Q: The target is a transposase family protein from Escherichia coli, and the sequence shown may be just one domain of it: MELKKLMEHISIIPDYRQAWKVEHKLSDILLLTICAVISGAEGWEDIEHFGETHLDYLKQYGDFENGIPVHDTIARVLS
The starting binder is a nanobody, with residues counted straight along the chain: DVQLVESGGGLVQPGGSLRLSCAASESISNVLFMAWYRQGPGEQRELVAVIFVFGFTHYADSVKGRFTISRDNAKNMVYLLMSNLRPEDTAVYYCNRLFGEPWGQGTQVTVSS

Backbone model:
């Protein structure tokens, strides 16, 4: 899977949240989630942990200057 | 709440095929990830396949190349086409949102001679 092509597809998904209120864009949360699931994540906490342990890699493709979203945020946005 | 009803399971010989269906009670067009899981006897439920709203898919290694997940948002359906079935695929199969709850009753797939 080419992450650049993936980002092209997920960047056009509308984010219903108000941009000034969010620390993490929908596209960044989706990038994190897809990468984590491919790597075997089994729950929302696994996705958060995956993000923390692969932060430098994820930063190459998404904006994680504010770190990794907590699992409750990931679940709320993607549920 | 979206209710999900699985169907299409049954008894099949090794090497056979089945197509599982998942009917949603409400629109799934805005559900970003839909998934199939399975739980064998005495085992924990495991992710089998996931499909993203734009068609990206991911499969567990044990089923890669044999199973195909698809979704039809207009019909509120998710499908799992299972080919070249093995006894190890025997399980109750569940449809859900990725890491979602609650679980439906599932549909039993039994692969046996």
């Amino acid at each position: 899977m080419e992450l650049k092509k993936l980002m092209e597809h997920i960047s056009i998904i509308p984010d219903y949240r108000q941009a000034w209120k969010v620390e993490h864009k929908l596209s960044d949360i989706l990038l994190l989630t897809i990468c984590a699931v491919i790597s075997g994540a089994e729950g929302w906490e696994d996705i958060e942990h995956f993000g923390e342990t692969h932060l430098d890699y994820l930063k190459q493709y998404g904006d994680f200057e504010n770190g990794i979203p907590v699992h409750d945020t990931i679940a709320r946005v993607l549920s | 709440d979206v209710q999900l009803v699985e169907s299409g399971g049954g008894l099949v010989q090794p090497g056979g095929s089945l197509r599982l269906s998942c009917a949603a009670s409400e629109s799934i067009s805005n559900v970003l990830f839909m998934a199939w899981y399975r739980q064998g006897p005495g085992e924990q439920r495991e992710l089998v396949a996931v499909i993203f709203v734009f068609g990206f898919t991911h499969y567990a290694d044990s089923v890669k190349g044999r199973f195909t997940i698809s979704r039809d948002n207009a019909k509120n359906m998710v499908y799992l086409l299972m080919s070249n079935l093995r006894p190890e695929d025997t399980a109750v199969y569940y449809c859900n949102r990725l890491f979602g709850e609650p679980w439906g009753q599932g549909t039993q797939v039994t692969v046996s001679s």

A: The structures and the shifts in binding discussed here are all computed, by a model that scores predicted interfaces; none has been measured.

Q: The first candidate carries two CDR2 substitutions, F to Y at position 52 and F to I at position 56. In the parent, the binder's F52 lies against the target's I10, I13 and L30, and F56 against M1, I34 and I38. What happens to binding?

A: It likely goes down, by a plain margin. The model settles on no placement for either new side chain, so the contacts can't explain the loss. One inference is that Y52 brings a polar hydroxyl to an oily patch while I56 gives up an aromatic ring. The two changes can't be separated, and the parent stays.

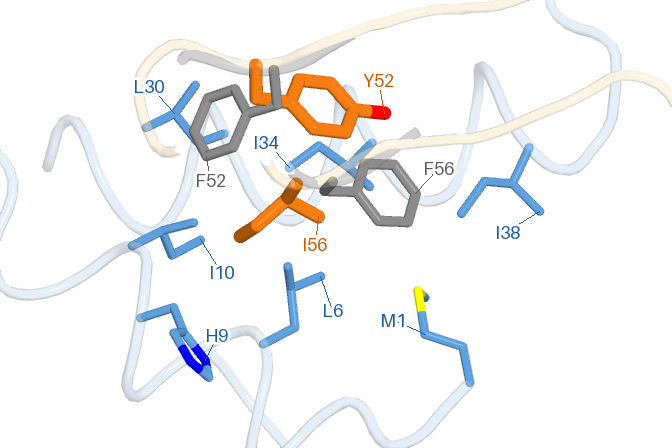
Close-up of F52Y and F56I near the target's I10, I13, L30, I34 and I38, with the old side chains gray, the new ones orange and the target's residues blue. Only one of the repeated predictions is pictured each time, with dashes for its possible hydrogen bonds; the text goes by what most predictions agree on, which may be fewer bonds.

Q: Next, F to L at position 33 in CDR1 and H to K at position 58 in CDR2. F33 rests on the target's L30, T33 and I34; H58 touches I38. Predict the direction in which this pair shifts affinity.

A: Downward; predicted affinity drops by a large margin. Neither new side chain gets a reliable position. Leucine lacks the flat ring of phenylalanine, and lysine would put a positive charge beside an oily isoleucine, so either could plausibly hurt. Which one does is not shown. The parent is unchanged.

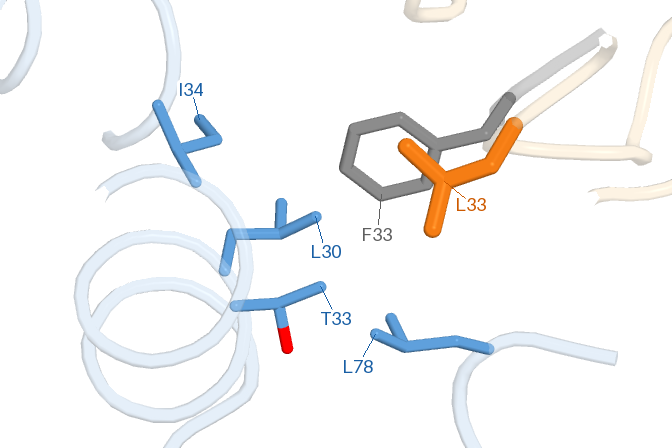
Close-up of F33L beside the target's L30, T33, I34 and L78.

Q: Three substitutions now: F to G at position 54 in CDR2, then L to K at position 98 and F to W at position 99 in CDR3. F54 touches the target's I13, L98 has only light contact with T33, V37 and W44, and F99 sits against E42, G43, W44 and I47. Would you expect them to help the binder engage the target?

A: No, together they should hinder engagement, though not drastically. The new side chains have no dependable modelled positions. Glycine removes a whole side chain, and lysine carries charge towards largely apolar neighbours; either may contribute, as may the bulkier tryptophan. The parent stays as it was.

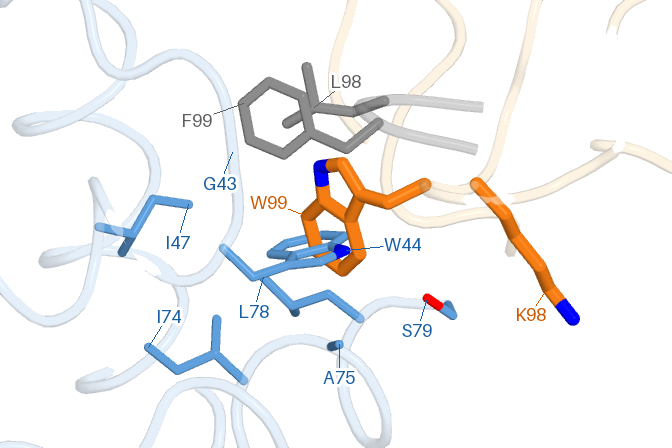
Close-up of F99W and L98K laid onto the earlier design's pose, near the target's W44, I47 and L78.

Q: A single substitution in CDR1, L to R at position 32. The leucine only grazes the target's I13, L26, L30 and L78. What is the expected affinity change?

A: An increase, plain in size, so this candidate becomes the parent. R32 is modelled firmly against L26 and L78. Nearby, F56 gains L6 but loses M1, and F52 loses I10. A likely reason is reach: arginine is longer than leucine, and the carbon part of its chain can cover oily residues.

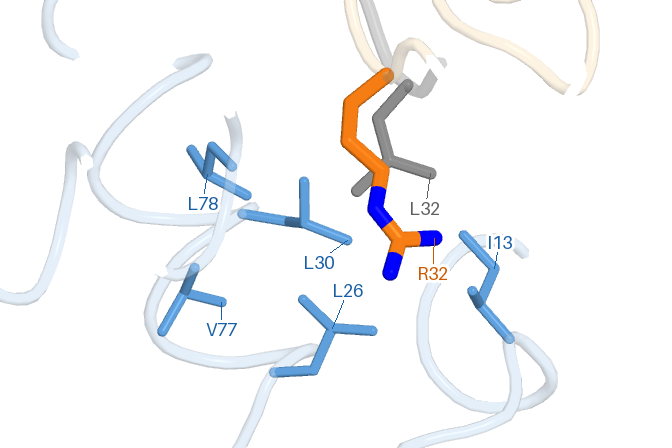
Close-up of L32R beside the target's I13, L26, L30 and L78.

Q: From that R32 parent, CDR3 changes twice: L to I at position 98 and F to W at position 99. L98 now rests on the target's V37, and F99 on A41, E42, G43, W44 and I47. Is this candidate worse at binding than the parent?

A: Yes, it is predicted to be much worse, and the parent is kept. The model can't place either new side chain with confidence, so the contacts offer no account. Isoleucine is as oily as leucine but shaped differently, and tryptophan is larger than phenylalanine; poor fit is a reasonable guess for the pair.

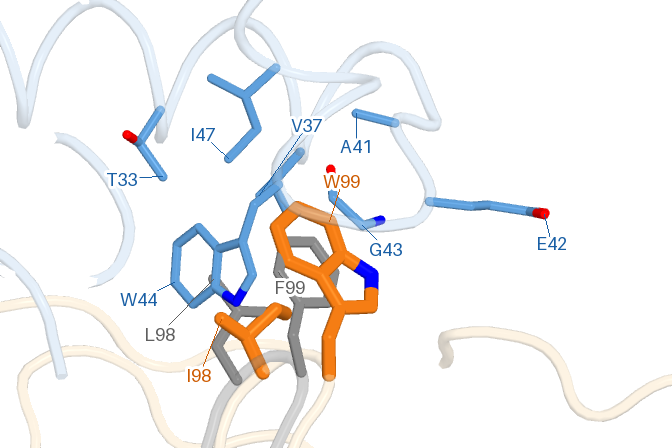
Close-up of F99W and L98I near the target's V37, W44 and I47.

Q: Consider V to I at position 50 in CDR2 with F to V at position 99 in CDR3. V50 lightly meets the target's V37, while F99 has the same broad contact with A41, E42, G43, W44 and I47. Would this candidate beat the parent?

A: Probably not; it is expected to fall far short. Both replacements lack a trustworthy position in the model. Valine is much smaller than phenylalanine and has no ring, so lost surface against W44 and I47 may matter, but the change at position 50 could share the blame. The parent remains.

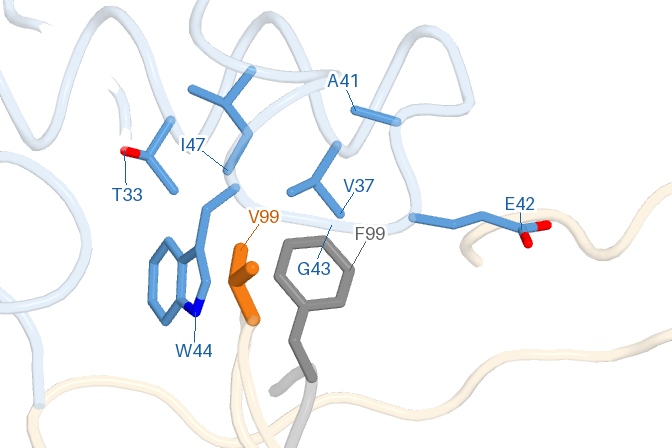
Close-up of F99V near the target's A41, W44 and I47.

Q: One CDR2 substitution, H to N at position 58, where the histidine touches the target's I38. What happens to binding?

A: It likely goes down, plainly, and the parent keeps its histidine. Yet N58 still reaches I38, and F56 even gains contact with M1. The listed contacts therefore don't explain the loss. Asparagine is smaller than histidine and has no ring, which may make it a weaker partner in this setting.

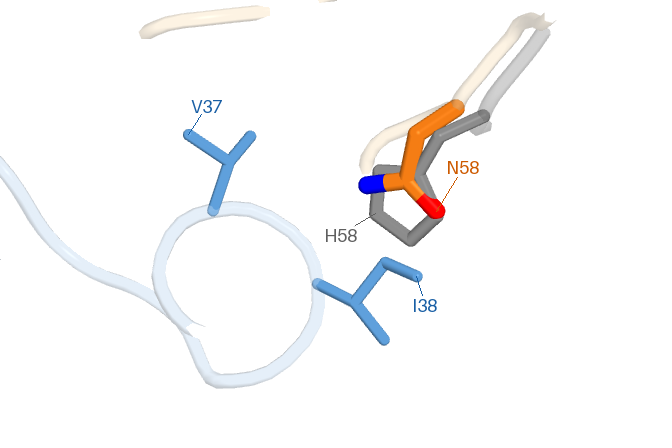
Close-up of H58N beside the target's V37 and I38.

Q: Now R to N at position 32 and F to L at position 33, both in CDR1, with F to V at position 99 in CDR3. R32 covers the target's L26 and L78, F33 touches L30 and T33, and F99 spans A41, E42, G43, W44 and I47. Predict the direction of the affinity shift.

A: Downward, and steeply, by the model's estimate. None of the three new side chains is placed reliably. All are smaller than what they replace, so a shared loss of buried surface is a fair inference, without saying which loss counts most. The parent carries on.

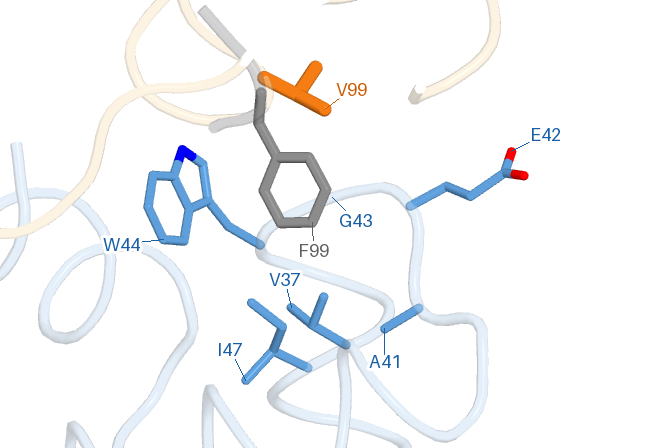
Close-up of F99V near the target's V37, W44 and I47.

Q: Another triple: F to Y at position 52 and F to A at position 54 in CDR2, plus F to L at position 99 in CDR3. In this parent F52 has no steady contact with the target, F54 lies on H9 and I13, and F99 holds its usual A41 to W44 stretch and I47. Should this help engagement?

A: No, it should hinder it badly, according to the predictions. The new side chains are left without confident positions. Alanine is far too small to fill the space of phenylalanine, and leucine at position 99 gives up a ring near W44; both are candidate causes, neither isolated. The parent is retained.

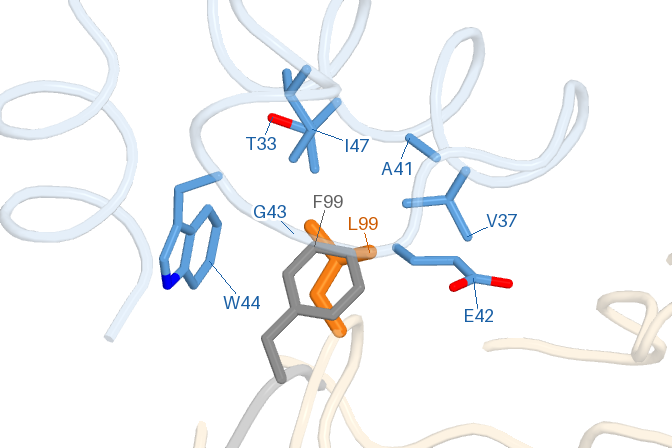
Close-up of F99L near the target's A41, W44 and I47.

Q: This candidate pairs R to Y at position 32 in CDR1 with F to L at position 54 in CDR2. R32 sits on the target's L26 and L78; F54 sits on H9 and I13. What is the expected affinity change?

A: An increase, and a large one, so both substitutions enter the parent. Y32 keeps L26 and L78 and adds L30. L54 keeps H9 and I13 and adds I10, while H58 picks up V37. A plausible reason is that an uncharged aromatic ring and a compact oily chain suit these apolar neighbours, though the pair's gain can't be divided.

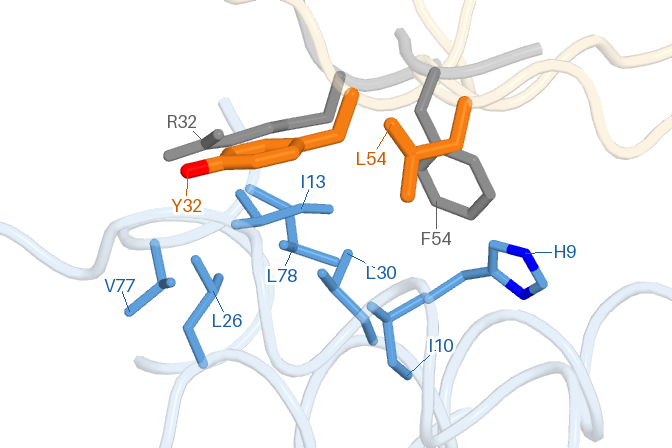
Close-up of R32Y and F54L near the target's H9, I10, I13, L26, L30 and L78.

Q: From the new parent: Y to W at position 32, F to I at position 52 and F to E at position 99. Y32 touches the target's L26, L30 and L78; F52 now touches I10, I13, L30 and I34; F99 touches E42, G43, W44 and I47. Is this candidate worse than the parent?

A: Yes, much worse by prediction, and it is set aside. No new side chain has a confident position. The most suspect change is glutamate at position 99: a negative charge near the target's own acidic E42, in place of an oily ring. That remains an inference, since three changes came together.

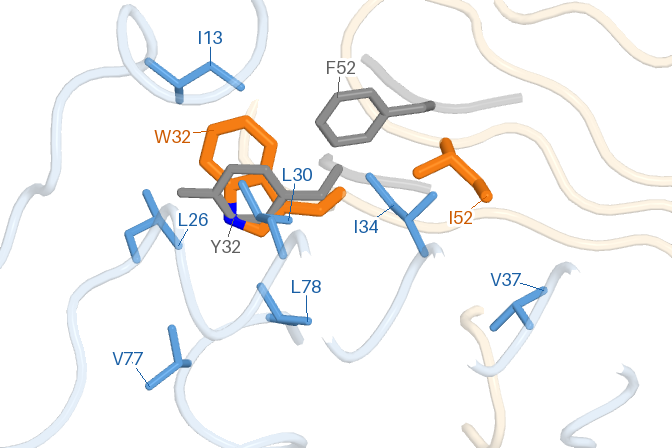
Close-up of Y32W and F52I near the target's I13, L26, L30, I34 and L78.

Q: Two ring positions change: F to I at position 33 in CDR1 and F to Y at position 52 in CDR2. F33 rests on the target's L30, T33 and I34, and F52 on I10, I13, L30 and I34. Would this candidate beat the parent?

A: Probably not; it is predicted to fall far short. I33 makes only glancing contact with L30, T33 and L78, and Y52 keeps just I34. Elsewhere Y32 loses L30, L54 loses I10 and H58 loses V37. The smaller, ringless isoleucine probably covers less of the helix, but the pair's effects are mixed. The parent stands.

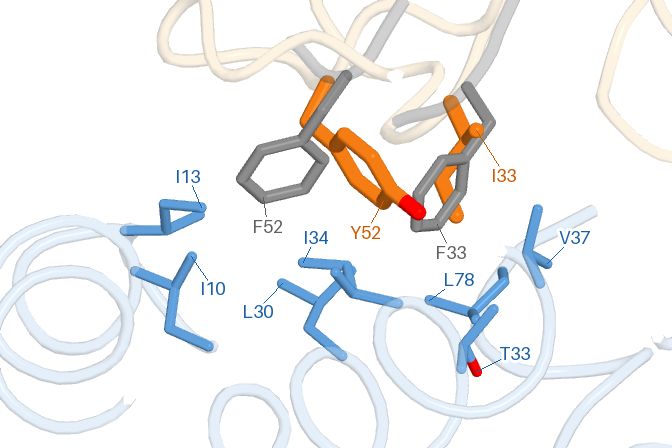
Close-up of F33I and F52Y near the target's I10, I13, L30, T33 and I34.

Q: Next come Y to A at position 32, F to G at position 33 and L to F at position 98. Y32 holds the target's L26, L30 and L78, F33 holds L30, T33 and I34, and L98 lightly meets T33, V37 and W44. What happens to binding?

A: It likely goes down a great deal, and the parent is kept. The model gives none of the replacements a firm position. Stripping two neighbouring rings from CDR1 would expose much oily surface, a likely cause, though the larger side chain at position 98 is also in play.

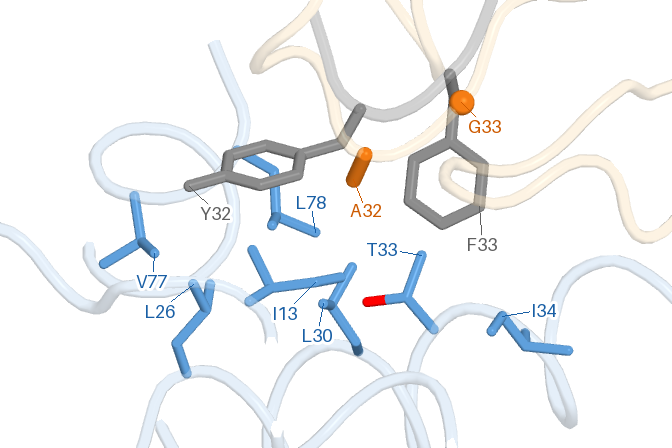
Close-up of Y32A and F33G near the target's L26, L30, T33, I34 and L78.

Q: In CDR2, F to W at position 52 joins L to Q at position 54. F52 touches the target's I10, I13, L30 and I34; L54 touches H9, I10 and I13. Predict the direction of the affinity shift.

A: Downward, by a plain margin in the model, so the parent is unchanged. W52 keeps every contact and adds L6, but Q54 holds only I13. L98 gains V37 while H58 loses it. Polar glutamine is a poorer match for isoleucines than leucine, which may outweigh the extra reach of tryptophan.

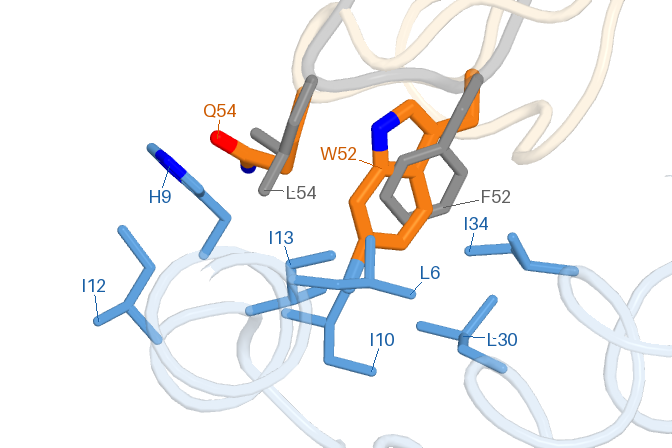
Close-up of F52W and L54Q near the target's L6, H9, I10, I13 and L30.

Q: Three oily replacements: Y to L at position 32, F to L at position 33 and L to I at position 54. Y32 sits on the target's L26, L30 and L78, F33 on L30, T33 and I34, and L54 on H9, I10 and I13. Would you expect them to help?

A: No, they should hinder engagement severely, if the model is right. I54 retains all its contacts, but L32 keeps only L26, and L33 swaps its three for L78. Losing both CDR1 rings is the likelier trouble, since oiliness alone doesn't restore their coverage. The parent goes on unaltered.

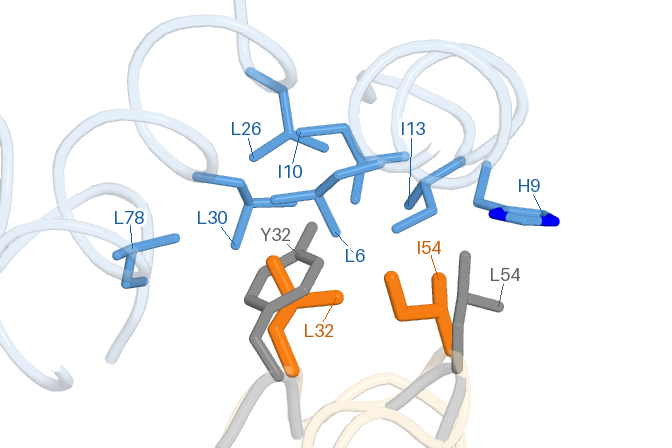
Close-up of Y32L and L54I near the target's H9, I10, I13, L26, L30 and L78.

Q: Take F to L at position 56 in CDR2 and F to V at position 99 in CDR3. F56 lies on the target's I34 and I38; F99 lies on E42, G43, W44 and I47. What is the expected affinity change?

A: A large decrease, so the parent is kept. L56 drifts to faint contact with L6 and H9, and V99 retains only E42. L98 gains W44, but H58 loses V37. Two rings have given way to smaller side chains, and the lost contact probably accounts for much of the drop, in unknown shares.

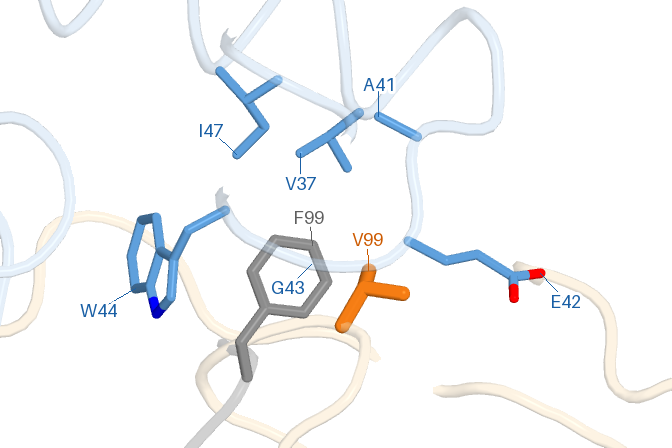
Close-up of F99V near the target's E42, G43, W44 and I47.

Q: A lone CDR3 substitution, L to F at position 98, where leucine just brushes the target's T33, V37 and W44. Is this candidate worse than the parent?

A: Yes, far worse as predicted, and here a single change is responsible. Oddly, F98 gains firm contact with V37, W44 and I47, and F33 gains L78. The contact list doesn't explain the penalty. Perhaps the bulkier ring fits only at a cost elsewhere. The parent retains L98.

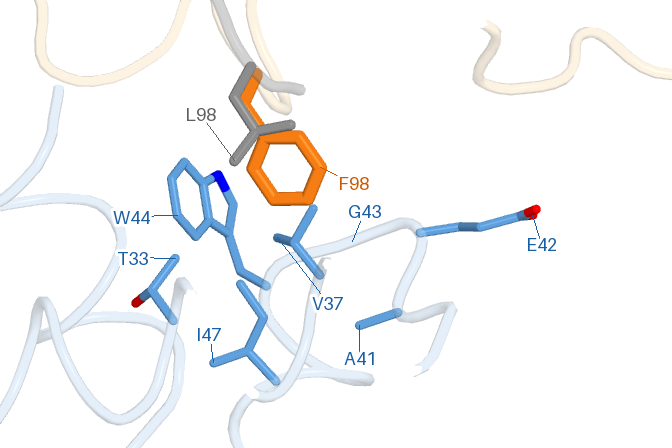
Close-up of L98F near the target's V37, W44 and I47.

Q: Three CDR2 substitutions: F to G at position 52, L to Y at position 54 and H to N at position 58. F52 rests on the target's I10, I13, L30 and I34, L54 on H9, I10 and I13, and H58 on V37 and I38. Would this candidate beat the parent?

A: Most likely, yes, by a plain predicted margin, and all three changes are carried forward. G52 has no steady contact, but V53 now covers I13 and L30. Y54 hydrogen-bonds to H9, and the side chain of N58 hydrogen-bonds to the backbone of V37 while still touching V37 and I38. F33 also gains L78. These polar partners may repay the lost ring, but no one change earns the credit.

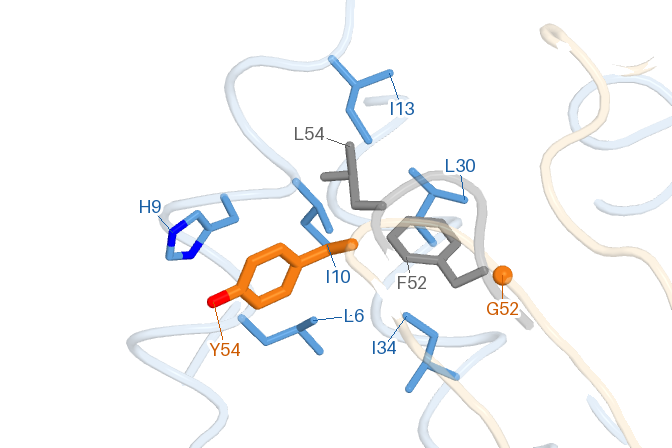
Close-up of L54Y and F52G near the target's H9, I10, I13 and L30.

Q: From this parent, F to H at position 99 in CDR3, alone. The phenylalanine touches the target's E42, G43, W44 and I47. What happens to binding?

A: It likely goes down sharply, and the parent is kept. H99 has no confident position, so its contacts can't be compared. Histidine keeps a ring but a smaller, more polar one, probably a poorer match for W44 and I47.

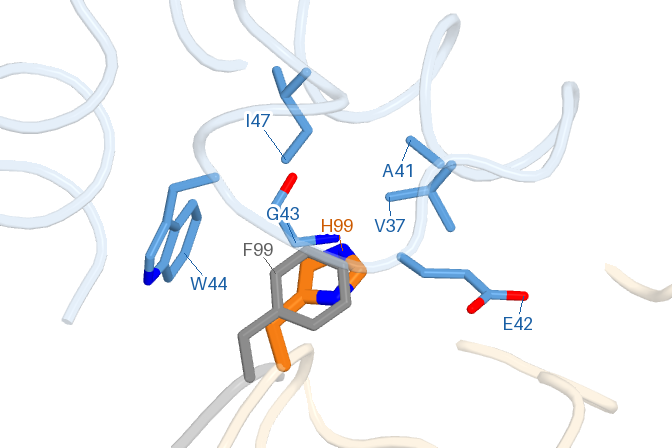
Close-up of F99H near the target's E42, G43, W44 and I47.

Q: Which design finishes as the overall best?

A: The parent that H99 failed to displace, carrying Y32, G52, Y54 and N58. It is predicted to bind far better than the starting nanobody, through a confidently modelled interface: DVQLVESGGGLVQPGGSLRLSCAASESISNVYFMAWYRQGPGEQRELVAVIGVYGFTNYADSVKGRFTISRDNAKNMVYLLMSNLRPEDTAVYYCNRLFGEPWGQGTQVTVSS

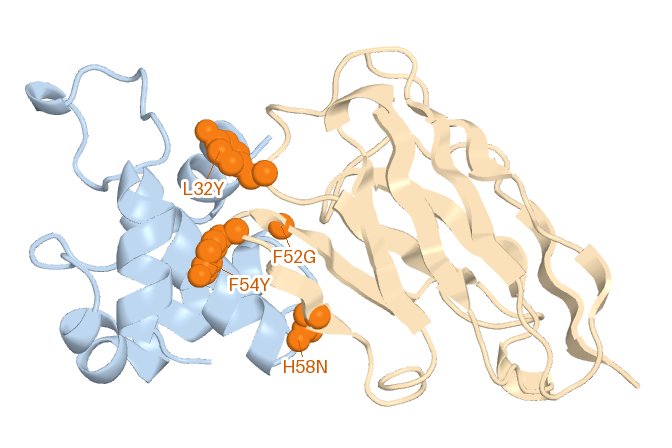
The whole final complex, with the target pale blue, the binder pale orange and the side chains that differ from the start shown as orange spheres.

Q: What, then, does this target want from a binder?

A: The predictions favor aromatic side chains over an oily, mostly helical surface. At position 99, phenylalanine meets the target's W44 and I47 beside E42 and G43. Tryptophan, valine, leucine, glutamate and histidine all accompany losses there, though only histidine was tried alone. At position 33, phenylalanine covers L30, T33, I34 and L78; leucine, isoleucine and glycine all appear in losing combinations. Phenylalanine at position 56, against I34, V37 and I38, looks similarly worth keeping, with the same doubt.

Position 32 favors a side chain that reaches L26 and L78. Arginine alone improves on leucine, and tyrosine does well alongside L54. Position 98 favors leucine: phenylalanine alone is costly despite extra contacts, so more contact is no guarantee.

CDR2 depends on its combination. Tyrosine at position 54, bonded to H9, and asparagine at position 58, bonded to V37's backbone, belong to a winning set with glycine at position 52, where V53 covers I13 and L30. Yet asparagine at position 58 loses when tried alone in an earlier parent, so these choices are best treated as a set. What the predictions advise against is shrinking the rings at positions 33, 56 and 99, or placing charge near the oily contacts without a side chain long enough to cover them too.